The target, a DUF465 domain-containing protein from Acidobacteriota: MKSAYERALEKLESSGIAAPQQDALDEDQRRRIEDERSRHQAKVAELEILHRKNLSADPAKRHQEEENYRAEKRRLSDRLESKIERIRRGD

The starting design, an 86-residue minibinder: MSEEEREELREKREELKFYLALLIHQIKYPSGEGPENPEEAGREMTLEEAREEFRRVMEEHEDSSFAQAIYEKSKETIRRMLEEVQ

Predicted starting complex, target first:
Amino acid sequence: MKSAYERALEKLESSGIAAPQQDALDEDQRRRIEDERSRHQAKVAELEILHRKNLSADPAKRHQEEENYRAEKRRLSDRLESKIERIRRGD
Amino acid sequence: MSEEEREELREKREELKFYLALLIHQIKYPSGEGPENPEEAGREMTLEEAREEFRRVMEEHEDSSFAQAIYEKSKETIRRMLEEVQ
């Protein structure tokens, strides 16, 4: 008899979403991932400072600056996700 | 509403709750590095708490291509399950 969690897990997989991985990361992998998350947070903080300066310096270009900011944030997030996946794989 | 119908509604609410808990976990910890088991996390919430947490997590990860892909794959299933728990 399947639990509510087991049925939810089946629906997750049927939606095309990978189940949570059961393999434990070793301590070195966890440390490296935490380091990458810390570096990412620092880069986002620097980006936010630059964003505020650019909005202040040229309010007439606000729309363009907001588009640039969002694109750069997305690039940083995608890069972080790629780095974490490489660490998970042992690369 | 009969006792049987009430039990079925509870089961559907629990299933949706755990579905949301799983989505939240996969968005927050895409490589399985999270500190907690998603089944245990889901057991600690109500459906209403899971719905609010899912909204918050999606807002937090609005710039993540991965989180958006998870949302797109799941949104129809969420809609159908919500209809079932009226």

The binder's first helix lies against the target's N-terminal helix, meeting a hydrophobic patch (Tyr5, Ala8, Leu9, Leu12) edged by Arg7 and Lys11, and the loop around Pro20. Two binder loops and the start of helix 4 face a more charged surface that includes target Arg37, Lys73, Asp78, Glu81 and Arg88.

Every structure and effect here is computed, and none has been confirmed by experiment. Each mutant alters the binder and is compared with the baseline, the best design up to that point.

## Mutant 1: positions 18, 22 and 38

What do Phe18 to Val and Leu22 to Phe in helix 1 do alongside Pro38 to Ser in helix 2?

Prediction: The mutant ranks far lower, with no reliable pose. In the baseline, Phe18 rests on target Ala4 and Tyr5, Leu22 fills the hydrophobic patch, and Pro38 touches target Pro20. Reshaping all three may spoil a close fit.

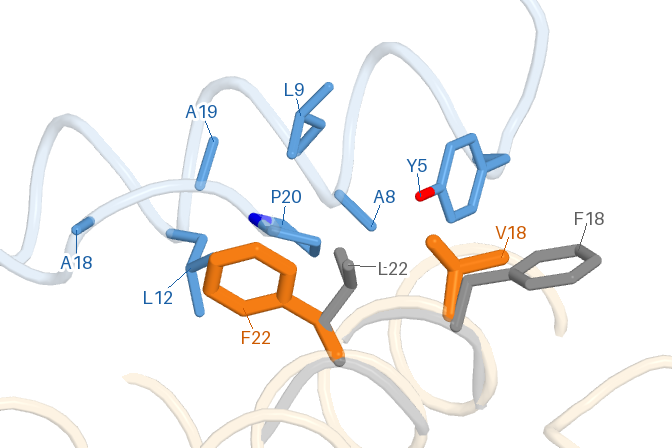
Leu22 to Phe and Phe18 to Val, overlaid on the earlier pose near target Tyr5, Leu12 and Pro20, with old side chains gray, new ones orange and target residues blue. Each close-up shows one of several predicted models, with close polar atoms joined by dashes; the discussion ignores those that don't recur across predictions.

## Mutant 2: position 26

How does Gln26 to Arg in helix 1 fare?

Prediction: It ranks about level, so Gln26 stays. Both side chains hydrogen-bond to the backbone of target Ala18. Arginine gives up the packing on target Pro20, perhaps offset by new contacts elsewhere.

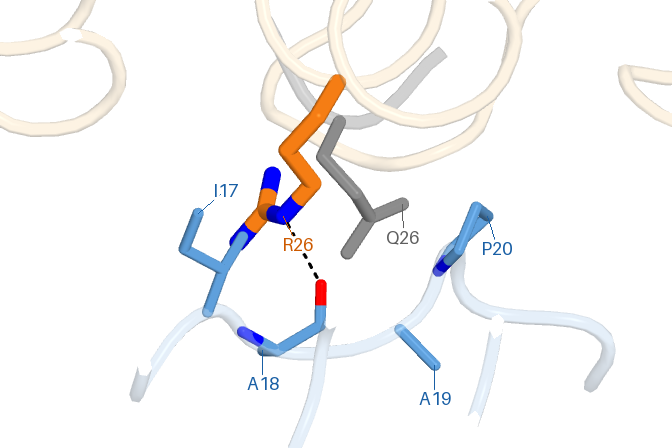
Gln26 to Arg beside target Ala18 and Pro20.

## Mutant 3: positions 15, 18 and 64

What follows from Glu15 to Gln, Phe18 to Tyr and, in a loop, Ser64 to Ala?

Prediction: Affinity is expected to fall sharply, and no dependable pose emerges. Glutamine cannot form Glu15's salt bridges to target Arg7 and Lys11, and alanine lacks the hydroxyl Ser64 offers target Glu81. The individual effects cannot be separated.

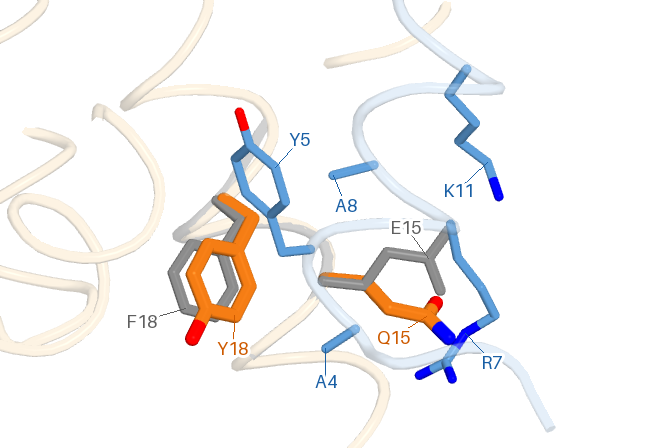
Glu15 to Gln and Phe18 to Tyr, overlaid on the earlier pose near target Tyr5, Arg7 and Lys11.

## Mutant 4: positions 18, 30 and 32

What if Phe18 to Tyr accompanies Pro30 to Leu and Gly32 to Arg, in the loop after helix 1?

Prediction: The mutant outperforms in silico, and all three substitutions enter the baseline. Tyr18 keeps phenylalanine's contacts. Where Pro30 only grazed target Arg37, Leu30 makes a backbone hydrogen bond to it and packs against target Glu81, Ile84 and Glu85. Arg32 bonds through its backbone to target Arg88, where glycine had no lasting contact. The loop plausibly supplies the gain, though no substitution is tested alone.

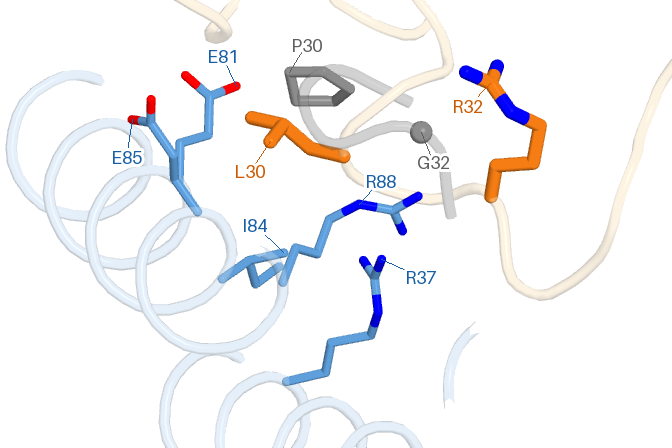
Pro30 to Leu and Gly32 to Arg near target Arg37, Ile84 and Arg88.

## Mutant 5: position 30

How does the loop respond to Leu30 to Met?

Prediction: The substitution is predicted to diminish binding. Methionine lies on target Leu80 and Glu81, losing Ile84, Glu85 and the backbone bond to Arg37. Leucine's branched shape may seat the loop better.

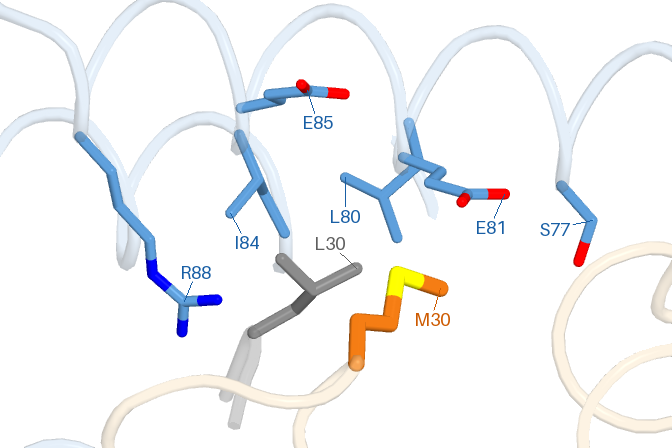
Leu30 to Met near target Leu80, Glu81 and Ile84.

## Mutant 6: position 15

What is the effect of Glu15 to Leu in helix 1?

Prediction: Expected affinity is essentially unchanged, and Glu15 remains. Leucine still packs on target Arg7 and Ala8 but forms no salt bridges. The charge therefore seems dispensable when packing is preserved.

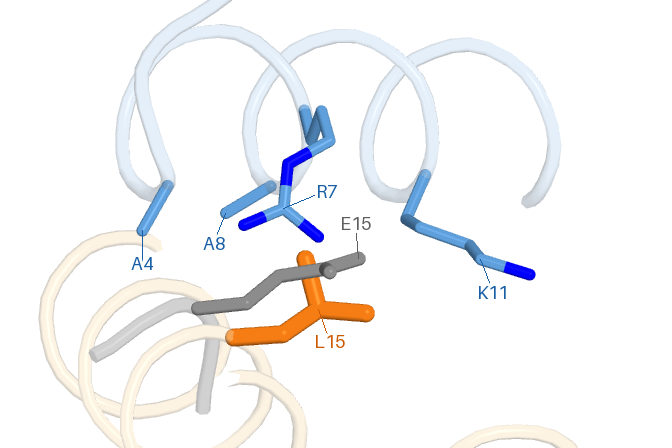
Glu15 to Leu beside target Arg7, Ala8 and Lys11.

## Mutant 7: positions 18, 63 and 65

How do Tyr18 to Ile, Asp63 to Ser and Ser65 to Gly work together?

Prediction: They are predicted to destabilize the complex greatly. Ile18 keeps target Ala4 and Tyr5 and adds Ala8. Around the start of helix 4, however, Ser63 loses aspartate's salt bridge to target Lys73, and Gly65 loses the hydrogen bond to target Asp78. These polar losses may be the larger cost.

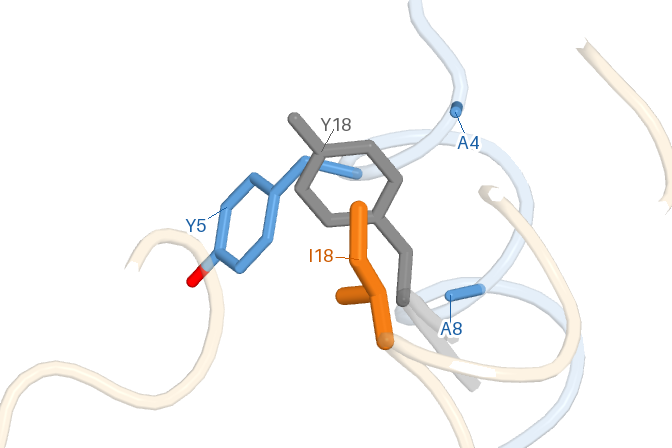
Tyr18 to Ile against target Ala4, Tyr5 and Ala8.

## Mutant 8: positions 39, 64 and 66

What happens with Glu39 to Arg in helix 2, Ser64 to Glu, and Phe66 to Met in helix 4?

Prediction: This mutant underperforms badly in silico. Arg39 stays on target Tyr5 and adds a hydrogen bond to Ser3. Glu64 replaces a hydrogen bond to target Glu81 with a nearby negative charge, which is probably repulsive. Met66 loses its backbone bond to that same glutamate.

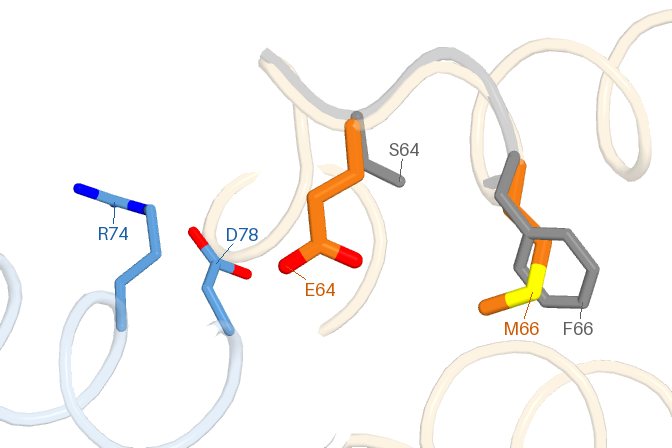
Ser64 to Glu and Phe66 to Met near target Arg74 and Asp78, with the old binder overlaid on the new pose.

## Mutant 9: positions 15, 18 and 62

Where do Glu15 to Pro, Tyr18 to Phe and the loop substitution Glu62 to His leave the design?

Prediction: It ranks much lower. Pro15 trades target Arg7, Ala8 and Lys11 for Ala4, and proline may also distort helix 1. Phe18 packs as tyrosine does, while His62 loses a backbone hydrogen bond to target Arg74.

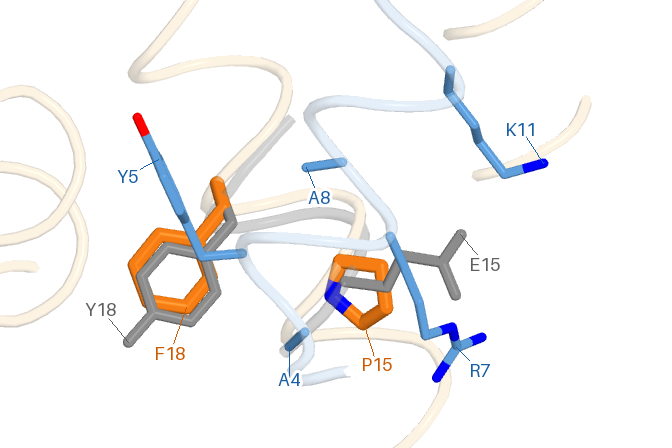
Glu15 to Pro and Tyr18 to Phe near target Ala4, Tyr5 and Arg7.

## Mutant 10: positions 15, 19 and 68

What about Glu15 to Asp and Tyr19 to Phe in helix 1, with Gln68 to Trp in helix 4?

Prediction: The combination is expected to reduce affinity. The shorter Asp15 holds target Arg7 but not Ala8 or Lys11. Phe19 retains its packing but has no hydroxyl for target Ser15. Gln68 only brushed target Arg74, and tryptophan finds no stable partner.

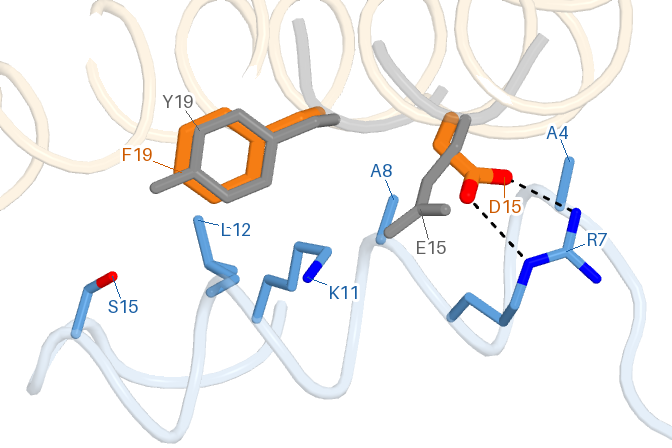
Glu15 to Asp and Tyr19 to Phe near target Arg7, Lys11 and Ser15.

## Mutant 11: position 31

What does Ser31 to Arg do in the loop after helix 1?

Prediction: It is predicted to boost binding greatly and joins the baseline. Ser31 hardly reached target Arg37. Arginine bonds to that residue through its backbone, packs along target Leu80, Glu81 and Ile84, hydrogen-bonds to Ser77 and forms a salt bridge with Glu81. A long nonpolar stem with a positive tip appears well matched to this mixed surface. Nearby, binder Tyr29 and Leu30 gain hydrogen bonds to target Arg88.

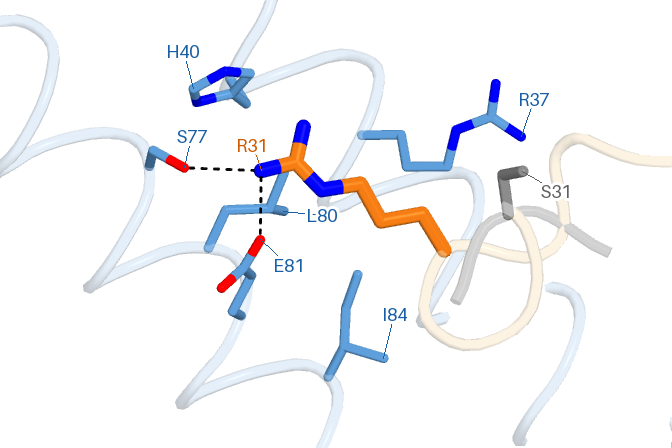
Ser31 to Arg among target Arg37, Ser77, Leu80, Glu81 and Ile84.

## Mutant 12: positions 11, 32 and 39

How do Glu11 to Tyr in helix 1, Arg32 to Val and Glu39 to Trp compare?

Prediction: The mutant falls far below the baseline in silico. Arg32, despite nearby positive charges, forms a salt bridge with target Asp23 and packs on Arg30 and Ile33; valine loses these contacts. Tyr11 exchanges a salt bridge with target Arg7 for contacts at the target's N-terminus, and Trp39 stays on Tyr5. Lost charge pairing may contribute.

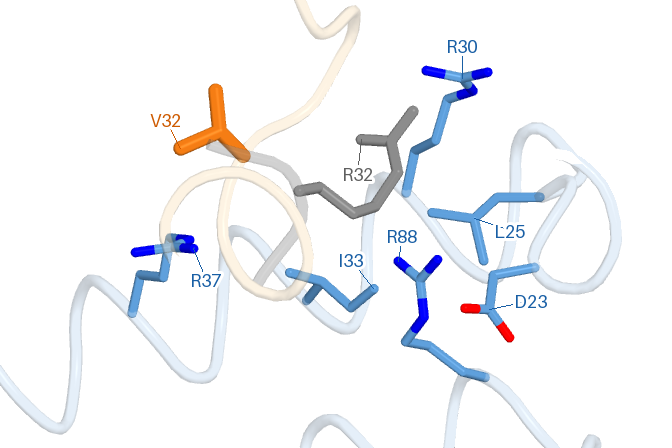
Arg32 to Val near target Asp23, Arg30 and Ile33.

## Mutant 13: positions 30, 63 and 64

What results from three loop substitutions, Leu30 to Phe, Asp63 to Gln and Ser64 to Ala?

Prediction: A large loss of affinity is expected. Of leucine's target partners, Phe30 keeps only Glu81. Gln63 hydrogen-bonds to target Arg74 but gives up the Lys73 salt bridge, and Ala64 cannot bond to target Glu81. Both loops seem to lose grip.

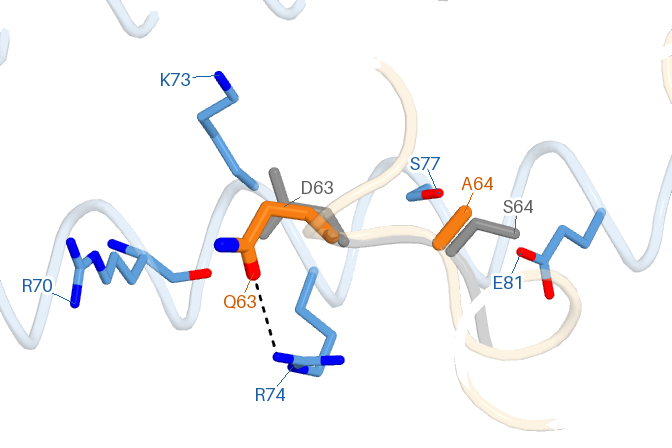
Asp63 to Gln and Ser64 to Ala near target Lys73, Arg74 and Glu81.

## Mutant 14: positions 30, 31 and 32

What comes of Leu30 to Pro, Arg31 to Ala and Arg32 to Gly within one loop?

Prediction: The complex is predicted to be strongly destabilized. All three replacements merely skim the target. The packing on target Ile84 and the salt bridges to Glu81 and Asp23 disappear, probably because these small side chains lack both reach and charge.

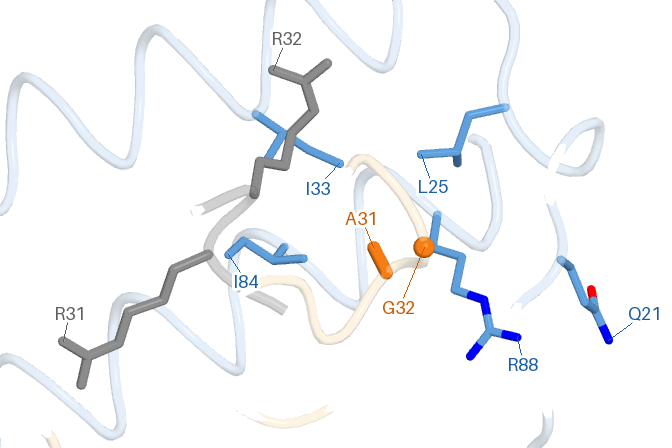
Arg31 to Ala and Arg32 to Gly near target Ile33, Ile84 and Arg88, with the old binder overlaid on the new pose.

## Mutant 15: position 19

How does Tyr19 to His in helix 1 perform?

Prediction: It ranks lower. Histidine still packs on target Lys11 and Leu12, but hydrogen-bonds to the backbone of Ala8 instead of to Ser15. Phenylalanine also missed Ser15, suggesting that tyrosine's length and hydroxyl matter.

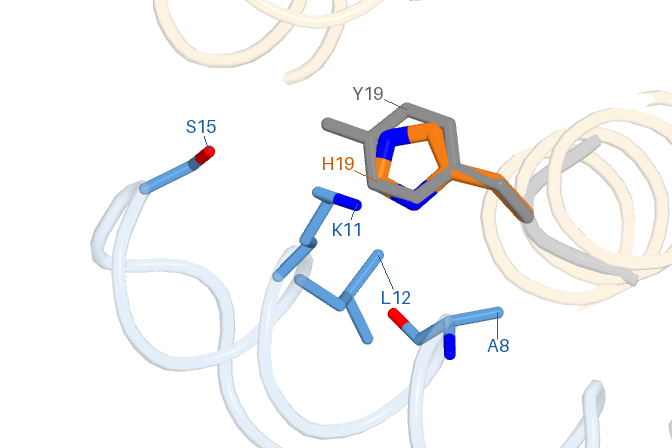
Tyr19 to His beside target Ala8, Leu12 and Ser15.

## Mutant 16: positions 29, 31 and 32

What if Tyr29 to Arg, at the end of helix 1, joins Arg31 to Phe and Arg32 to Gly?

Prediction: Binding is predicted to diminish steeply. Arg29 loses tyrosine's hydrogen bond to target Asp23 and brings positive charge close to target Arg88. Phe31 packs on target Glu81 and Ile84 without arginine's polar bonds, and Gly32 loses the Asp23 salt bridge. Packing alone seems insufficient here.

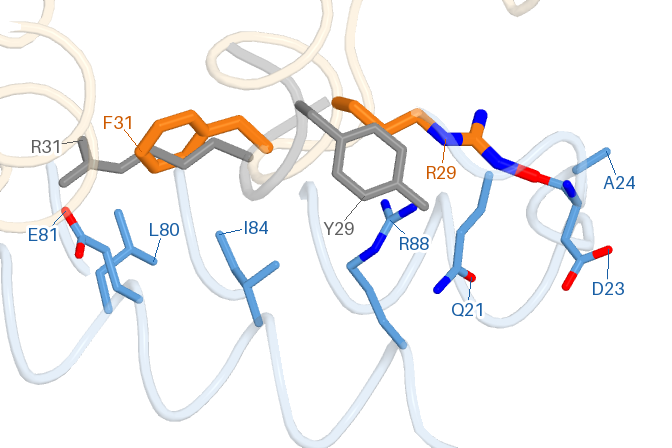
Arg31 to Phe and Tyr29 to Arg near target Asp23, Glu81, Ile84 and Arg88.

## Mutant 17: position 70

What does Ile70 to Trp do in helix 4?

Prediction: It underperforms in silico. Tryptophan packs on target Ile17, which isoleucine scarcely touched. However, binder Gln26 loses Ile17, Tyr29 loses a hydrogen bond to target Arg88, and Leu30 leaves target Ile84. The bulky ring may displace better contacts.

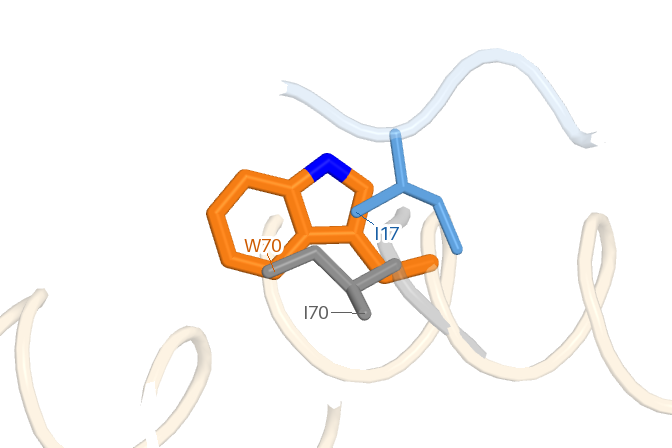
Ile70 to Trp beside target Ile17.

## What the target wants

The best design is mutant 11, carrying Phe18 to Tyr, Pro30 to Leu, Ser31 to Arg and Gly32 to Arg. It ranks far above the start, with a confidently modelled interface.

Its sequence: MSEEEREELREKREELKYYLALLIHQIKYLRREGPENPEEAGREMTLEEAREEFRRVMEEHEDSSFAQAIYEKSKETIRRMLEEVQ

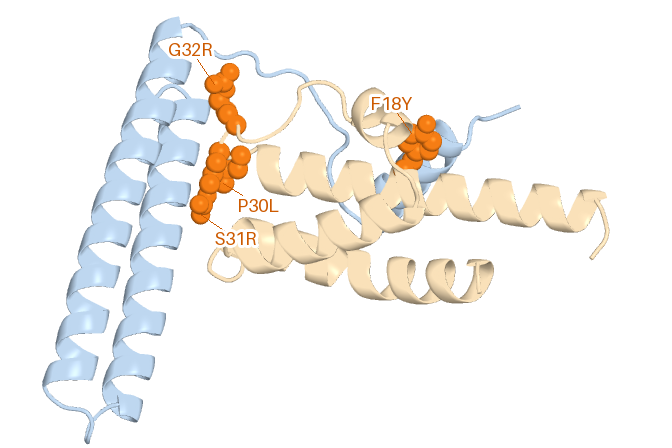
The whole final complex, with the target pale blue, the binder pale orange and side chains that differ from the start as orange spheres.

On binder helix 1, the predictions favor an aromatic ring at 18 and leucine at 22 against the target's hydrophobic patch, though neither is varied alone. Position 19 prefers tyrosine, which reaches target Ser15. Position 15 accepts glutamate or leucine, and 26 glutamine or arginine.

The clearest predicted gain is arginine at 31, lying along target Leu80 and Ile84 and pairing with Glu81. Around it, the favored design has leucine at 30, with Tyr29 and Arg32 engaging target Asp23. Binder Asp63, Ser64 and Ser65 provide short polar partners for target Lys73, Glu81 and Asp78, although their support comes only from combined substitutions.

The predictions disfavor methionine at 30, histidine at 19 and tryptophan at 70. The combined mutants also suggest avoiding proline within helix 1, small side chains across positions 30 to 32, and like charges at 64 beside target Glu81 or at 29 beside target Arg88.